The target is the large ribosomal RNA subunit accumulation protein YceD from Methylococcus.

Target sequence: MLSRLPEFVDPLRFADKCRRVAGELSLTLFDRIEESLFERAGNVRVALDFGKDGRWSVVTGTVETDLVLRCQLCLDRLPWPVRLRVALGVVASLEEADHLPASYEPLLFDGGAPIRLSDLVQDELVLAIPLIPQHAACGDAAPLGPRAEKGKRENPFAVLEQLKNNDSKSS

Starting minibinder sequence: PPLSPEERERRRRERVAAIMRLGARYMSRLKKLIKAGRPNLIEQLLAAMTEMIVKLHAIAQMP

Predicted structure:
């Protein structure tokens, strides 16, 4: 049976044709987020409309999934629901990106090779996953070491002191 | 079977292109955060950009 989802997307040509892409992608396709995942079971639901907004080729829609991340403190399951609204404007350069309407973020594409659909979706997931995933109240035990302290009691001055002390200890 | 040389090069170009797309996203968000004066969010974004640079370096080292 033919797939409902194309493997590759040319966002300029898809916008010219007002194409809609909707379906599910297996999490096994997303190697760039693999290190953040506790498990790779499940799918990502995608619904993207390619079209025009004035002179801009745009991609709008949603990316939805229920990820299970690995908490960086306890290394256990961290449920991470993702409900993203996508609003991208196709640009060939960072200079052109400066002229996008404020409602869009840039999708860099120079008219060359089409973008693999799973890569287009994966970009959104990479941006949605925190750099250091952790439970909000993971463990009551205080993390070891001065840099692992919780809360906002430390000020920017304390951070600067840590940098000075690191130089001394490294020597 | 192993990827053909053509497919390996396509995958390399795809990885580089993905990093360039993310770079454009990060730059756009960074400009907005600087204008808004949000230093904690700027630091988080800079950390994410550093990770992207590490991944780009790793890609450059792959055969």
């Amino acid at each position: 049976m033919l797939s409902r989802l194309p493997e590759f997307v040319d966002p300029l040509r898809f916008a010219d044709k007002c194409r809609r892409v909707a379906g599910e992608l297996s999490l096994t396709l997303f190697d760039r987020i693999e290190e953040s995942l506790f498990e790779r079971a499940g799918n990502v639901r995608v619904a993207l409309d390619f079209g025009k907004d004035g002179r801009w080729s745009v991609v709008t829609g949603t990316v939805e999934t229920d990820l299970v991340l690995r908490c960086q403190l306890c290394l256990d399951r961290l449920p991470w629901p993702v409900r993203l609204r996508v609003a991208l404007g196709v640009v060939a350069s960072l200079e052109e990106a400066d002229h996008l309407p404020a409602s869009y973020e840039p999708l860099l594409f120079d008219g060359g090779a089409p973008i693999r659909l799973s890569d287009l979706v994966q970009d959104e997931l990479v941006l949605a996953i925190p750099l250091i995933p952790q439970h909000a109240a993971c463990g009551d035990a205080a993390p070891l070491g001065p840099r692992a302290e919780k809360g906002k009691r430390e000020n920017p001055f304390a951070v600067l002191e840590q940098l000075k002390n690191n130089d001394s200890k490294s020597s | 079977p192993p990827l053909s040389p053509e497919e390996r090069e396509r995958r390399r170009r795809e990885r580089v292109a993905a990093i360039m797309r993310l770079g454009a996203r990060y730059m756009s968000r960074l400009k907005k955060l600087i204008k808004a004066g949000r230093p904690n969010l700027i630091e988080q974004l800079l950390a994410a950009m550093t990770e992207m640079i590490v991944k780009l370096h790793a890609i450059a080292q792959m055969p």

All structures and binding effects described here are predicted by computation, and none is an experimental measurement.

Q: What does E14I/R21N/R25N do to the starting binder?

A: Predicted binding is much weaker, and no reliable pose emerges. In the parent sequence, meaning the best design so far, these first-helix residues form salt bridges: E14 with target R116, R21 with target D123, and R25 with target E105 and E124. Both arginines also rest against hydrophobic side chains. Short, neutral asparagine probably serves neither role, though the swaps cannot be judged separately.

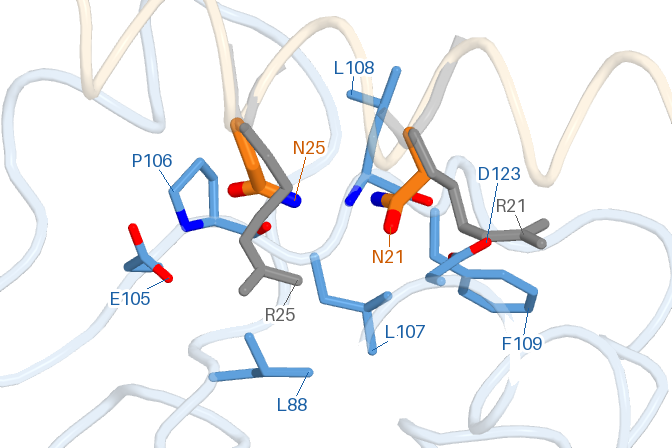
R25N and R21N overlaid on the parent pose near target E105, P106 and D123, with old side chains gray, new ones orange and target residues blue. The close-ups each come from a single predicted structure, whose polar contacts are dashed; only those that persist from model to model count as bonds in the text.

Q: How does R11Y/L22R/R25A fare?

A: Predicted affinity decreases sharply, with no dependable placement on the target. In the parent, binder L22 lies against target D123, V126 and L127, while R11 sits near the like-charged target R116. Any relief from removing that repulsion is probably outweighed by putting a charge into a largely hydrophobic contact and cutting R25 back to a methyl group.

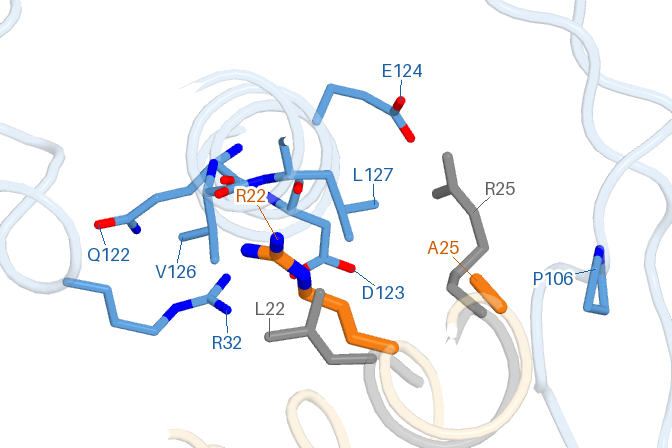
L22R and R25A overlaid on the parent pose, beside target D123, E124, V126 and L127.

Q: What happens with N40D, in a binder loop?

A: Predicted binding is essentially unchanged. Neither asparagine nor aspartate keeps a lasting contact with the target, so the added charge seems to have little to act on. The parent sequence stays.

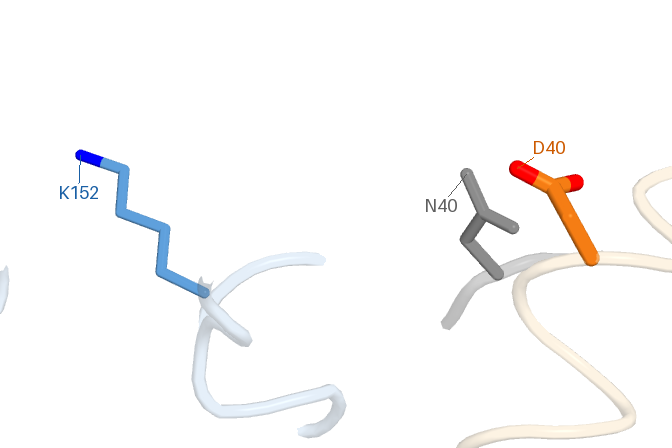
N40D shown with target K152.

Q: What comes of A18V/A24V/N40Q?

A: Predicted affinity stays about level. Binder A18 only grazes target R32 and D123, whereas valine settles against R32. At binder position 24, valine extends alanine's contact with target P106 to L94 and L108. Loop residue 40 remains clear of the target. There appears to be room for larger hydrophobic groups, but the swaps bring no net gain and are not kept.

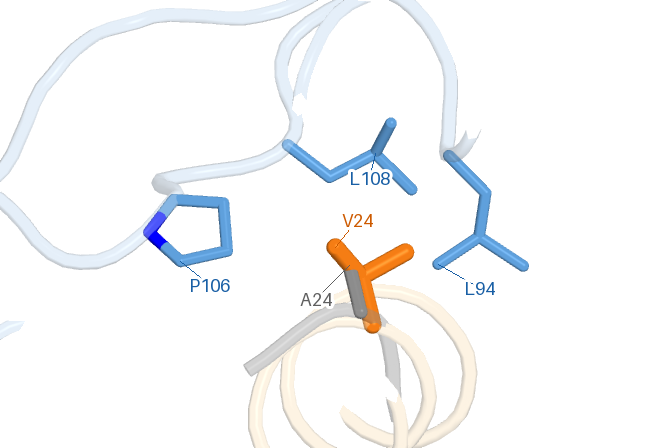
A24V beside target L94, P106 and L108, with the old binder overlaid on the new pose.

Q: And A18V/A24Y/R25L?

A: Predicted binding is far weaker, and the pose moves. Binder Y24 spreads over target V91, S93, L94, P106 and L108 and hydrogen-bonds to the L94 backbone, while V18 makes only glancing contact. Binder L25 still meets target E105 and L127 but loses arginine's salt bridges and its packing with L88 and P106. Binder L22 also leaves target L127. The missing arginine is the likeliest cause, since leucine has neither its reach nor its charge.

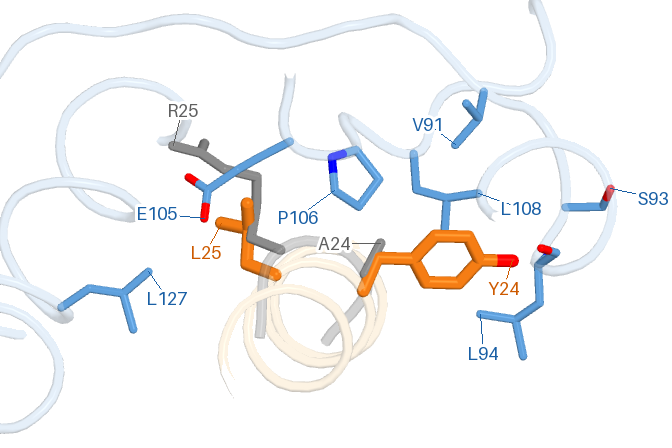
R25L and A24Y among target L94, E105, P106, L108 and L127.

Q: Where does E14P/L22S/M27F lead?

A: Predicted affinity decreases. Binder P14 loses the salt bridge to target R116, and S22 gives up leucine's packing, merely brushing target R32. Binder F27 skims target L94, where methionine had no stable contact. The pose shifts, bringing binder Y26 and R29 against target F157. A small polar group at 22 and a proline within the helix could both contribute to the loss.

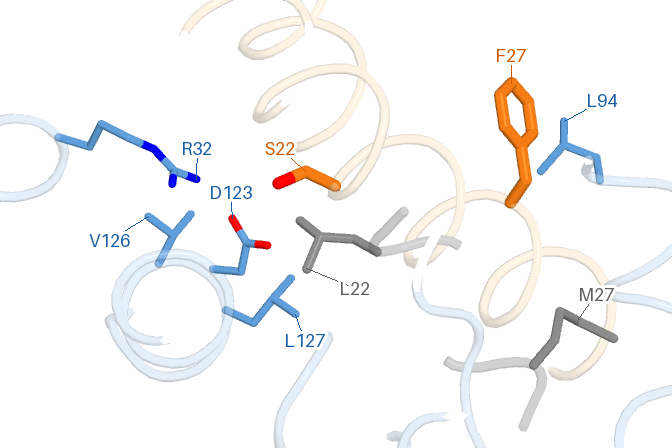
L22S and M27F with target R32, L94, D123, V126 and L127.

Q: What is the effect of M20V/R21E/L22P?

A: Predicted binding is much weaker, and the complex has no trustworthy pose. Binder M20 has only a faint contact with target L108 to lose. R21E, however, puts a negative charge where the parent pairs with target D123, and L22P replaces a packing residue with one that disrupts helices. Either could account for the result.

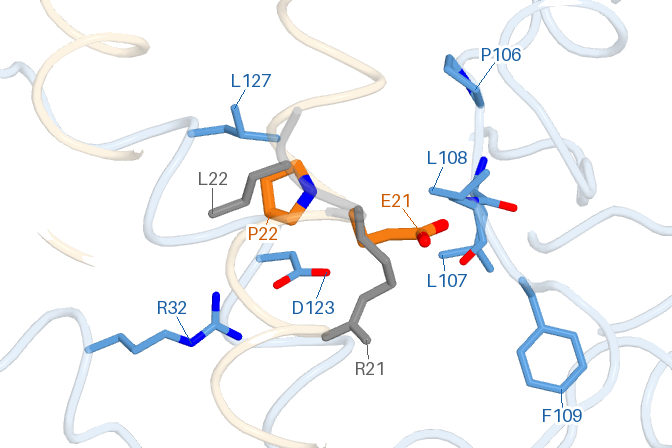
R21E and L22P overlaid on the parent pose, near target R32, L108, D123 and L127.

Q: How does the binder respond to R10M/R21W/L22E?

A: Predicted affinity falls steeply, leaving no credible pose. R10M removes a positive charge from beside target R116, which in principle could help. But tryptophan cannot reproduce binder R21's salt bridge, and glutamate at 22 would face the acidic target D123 and hydrophobic V126 and L127, probably a poor match for all of them.

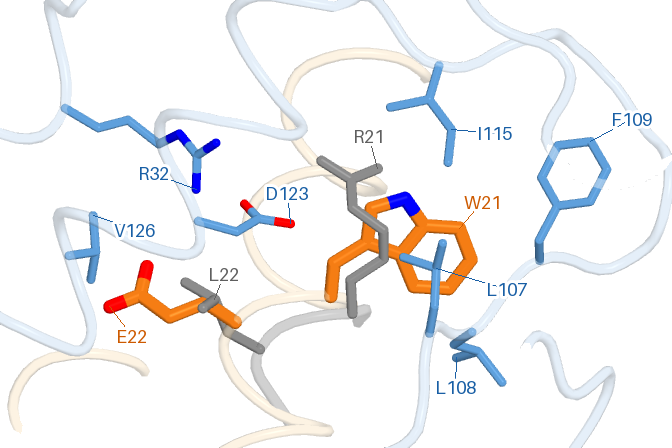
R21W and L22E overlaid on the parent pose, with target L108, I115, D123 and V126.

Q: What about A18P/R21F/R25K?

A: Predicted binding is far weaker, with no well-defined pose. Lysine keeps the charge at binder position 25 but lacks arginine's broad hydrogen-bonding tip. Phenylalanine at 21 cannot pair with target D123, and proline at 18 may distort the helix. With all of these together, it remains unclear whether lysine alone would be tolerated.

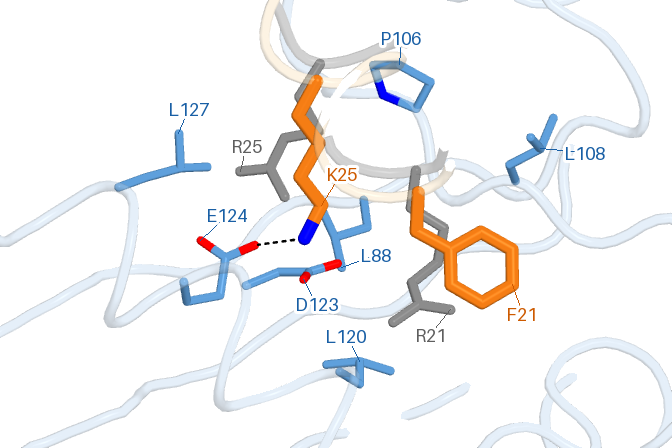
R25K and R21F near target L88, P106, D123, E124 and L127.

Q: What does E14T/M20L/A24Y change?

A: Predicted affinity is about the same, although the pose shifts. Binder Y24 again covers the patch around target L94 and P106, with its hydrogen bond to the L94 backbone. Binder L20 touches target L108 as lightly as methionine does, T14 drops the salt bridge to target R116, and R21 slips off target L108. The tolerance suggests that E14 is dispensable and that R25L drives the loss in A18V/A24Y/R25L. The parent sequence is retained.

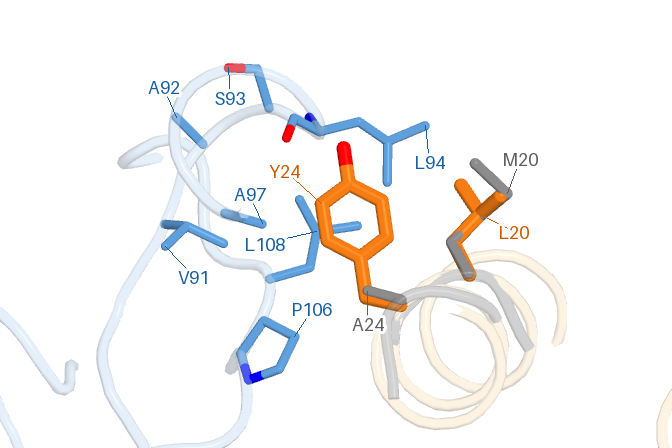
A24Y and M20L beside target V91, S93, L94, P106 and L108.

Q: How does E7R/R25M/S28G turn out?

A: Predicted affinity decreases greatly. Of binder R25's contacts, methionine keeps only target L127, and G28 loses serine's contact with target P106. Binder position 7 stays off the interface. A new salt bridge from binder K55 to target E35 does not compensate. A long neutral chain seems insufficient at 25, though glycine may also loosen the helix.

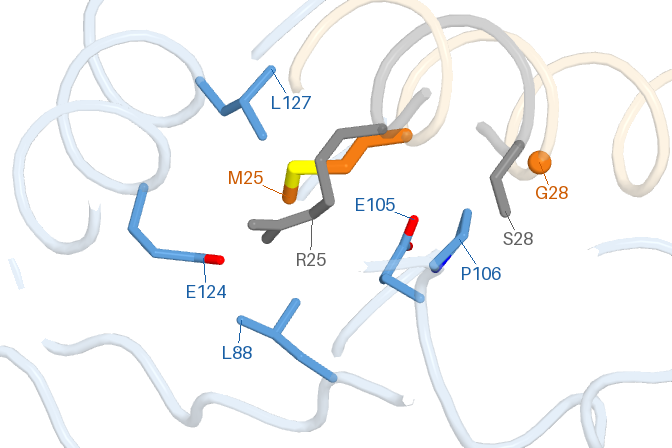
R25M and S28G with target L88, E105, P106, E124 and L127.

Q: What follows from Q44E, in the binder's second helix?

A: Predicted binding is stronger, and this design becomes the parent sequence. Glutamine has no lasting target contact and glutamate only grazes target P156, so direct contacts do not explain the gain. The pose does adjust: binder M20 now rests on target L108, V54 meets target L131, and K55 hydrogen-bonds to the backbone of target V126. The benefit may come from this reseating.

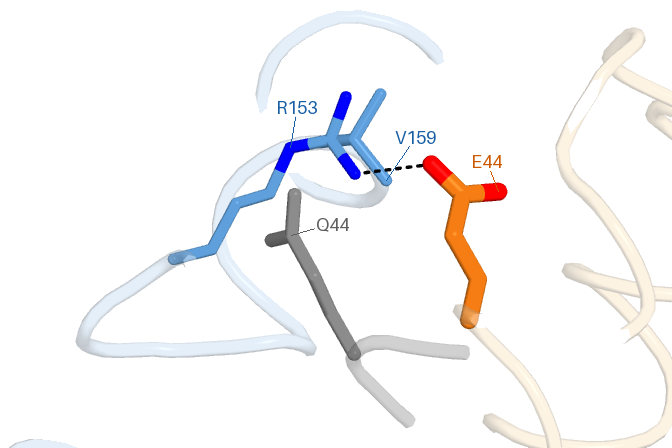
Q44E with target R153 and V159, the old binder overlaid on the new pose.

Q: With E44 in place, what does K31R do?

A: Predicted affinity hardly moves. Lysine and arginine at this first-helix position both form a salt bridge with target D98, so either positive side chain seems adequate. The swap is not carried forward.

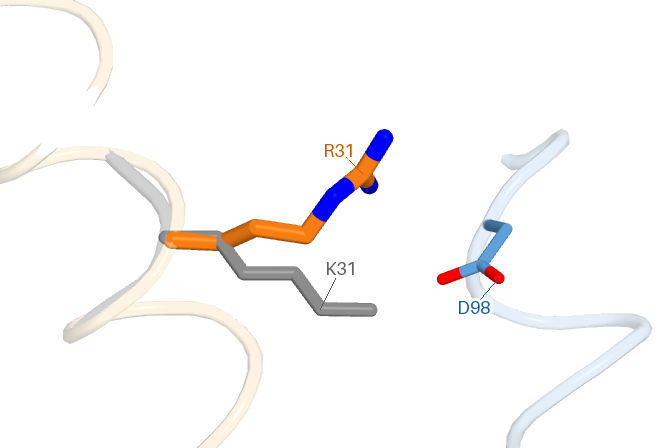
K31R beside target D98.

Q: What results from L30M/A48I/E51D?

A: Predicted affinity increases, and all three swaps join E44 in the parent sequence. Binder position 30 stays away from the target. In the second helix, I48 loses alanine's packing with target P156 and F157, while D51 lies against target L131 as glutamate does. Elsewhere, binder K32 gains a hydrogen bond to the backbone of target Y104, and R29 leaves target L127. These contacts do not clearly explain the improvement, and no single swap can be credited.

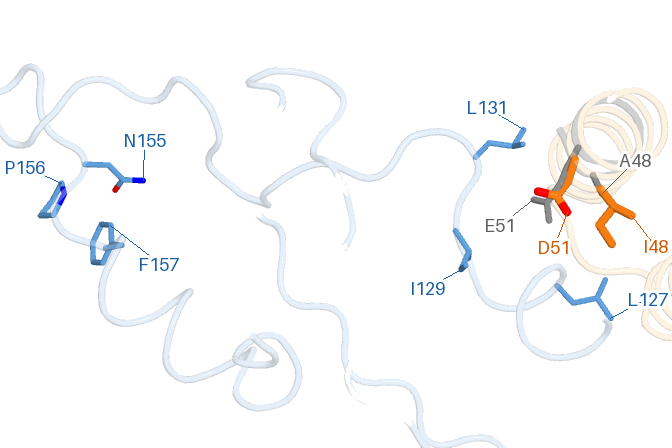
E51D and A48I near target L131, P156 and F157.

Q: How does R21I/Y26R/D51Q compare with that parent?

A: Predicted binding is much weaker. Binder I21 loses the salt bridge to target D123 and the packing with I115. Binder R26 meets target L127 as tyrosine does, but Q51 only brushes target L127 and L131. Binder E14 and A24 also lose their target partners, R116 and P106. Losing R21 plausibly loosens the first helix's hold, though the other swaps may contribute.

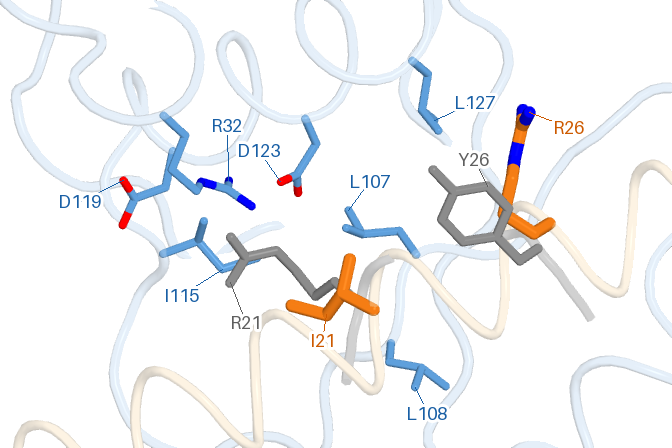
R21I and Y26R with target L108, I115, D123 and L127.

Q: What happens with E14Q/L22Y/R25F?

A: Predicted affinity decreases markedly, and the pose shifts. Binder F25 touches target E105 and L127 without arginine's salt bridges, Y22 hydrogen-bonds to target R32 but leaves L127, and Q14 disengages. Binder S28 and K32 pick up target E105, yet R21 loses target I115, and D51 and K55 lose target L131. Aromatic rings at 22 and 25 seem to displace the binder from its fit.

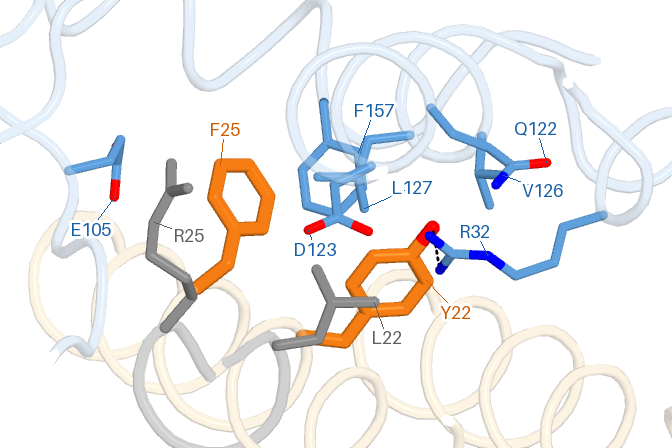
R25F and L22Y among target R32, E105, D123, V126 and L127.

The best design overall carries L30M/Q44E/A48I/E51D. Its modelled interface is confident, and its predicted binding is much stronger than that of the starting binder.

Final sequence: PPLSPEERERRRRERVAAIMRLGARYMSRMKKLIKAGRPNLIEELLAIMTDMIVKLHAIAQMP

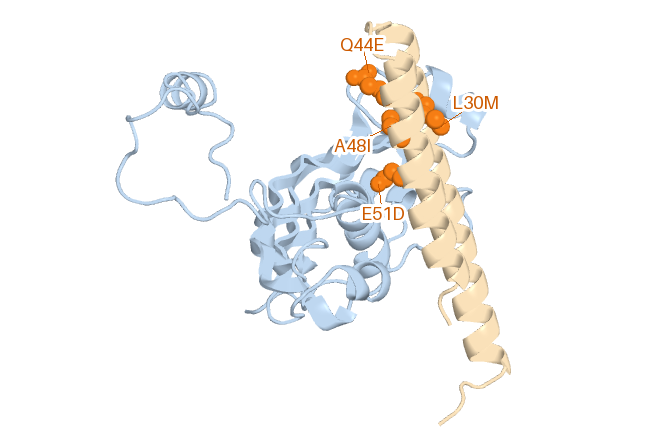
The final complex, with the target pale blue, the binder pale orange and side chains that differ from the start as orange spheres.

The predictions favor a first helix that combines positive charge with hydrophobic packing. Arginine at binder position 25 pairs with target E105 and E124 while lying against L88, P106 and L127. Arginine at 21 pairs with target D123 and rests on I115, and leucine at 22 covers target D123 and L127. Every design replacing any of these has weaker predicted binding, although always alongside other swaps.

Around that core, lysine or arginine at binder position 31 suits target D98, and 24 accepts alanine, valine or tyrosine against target P106. In the second helix, binder D51, V54 and K55 gather around target L131, with K55 also hydrogen-bonding to the target backbone. The predictions favor glutamate at 44 and the combination of M30, I48 and D51, possibly through indirect effects. They argue against neutral or acidic replacements for R21 and R25, polar or bulky groups at 22, and prolines within the first helix.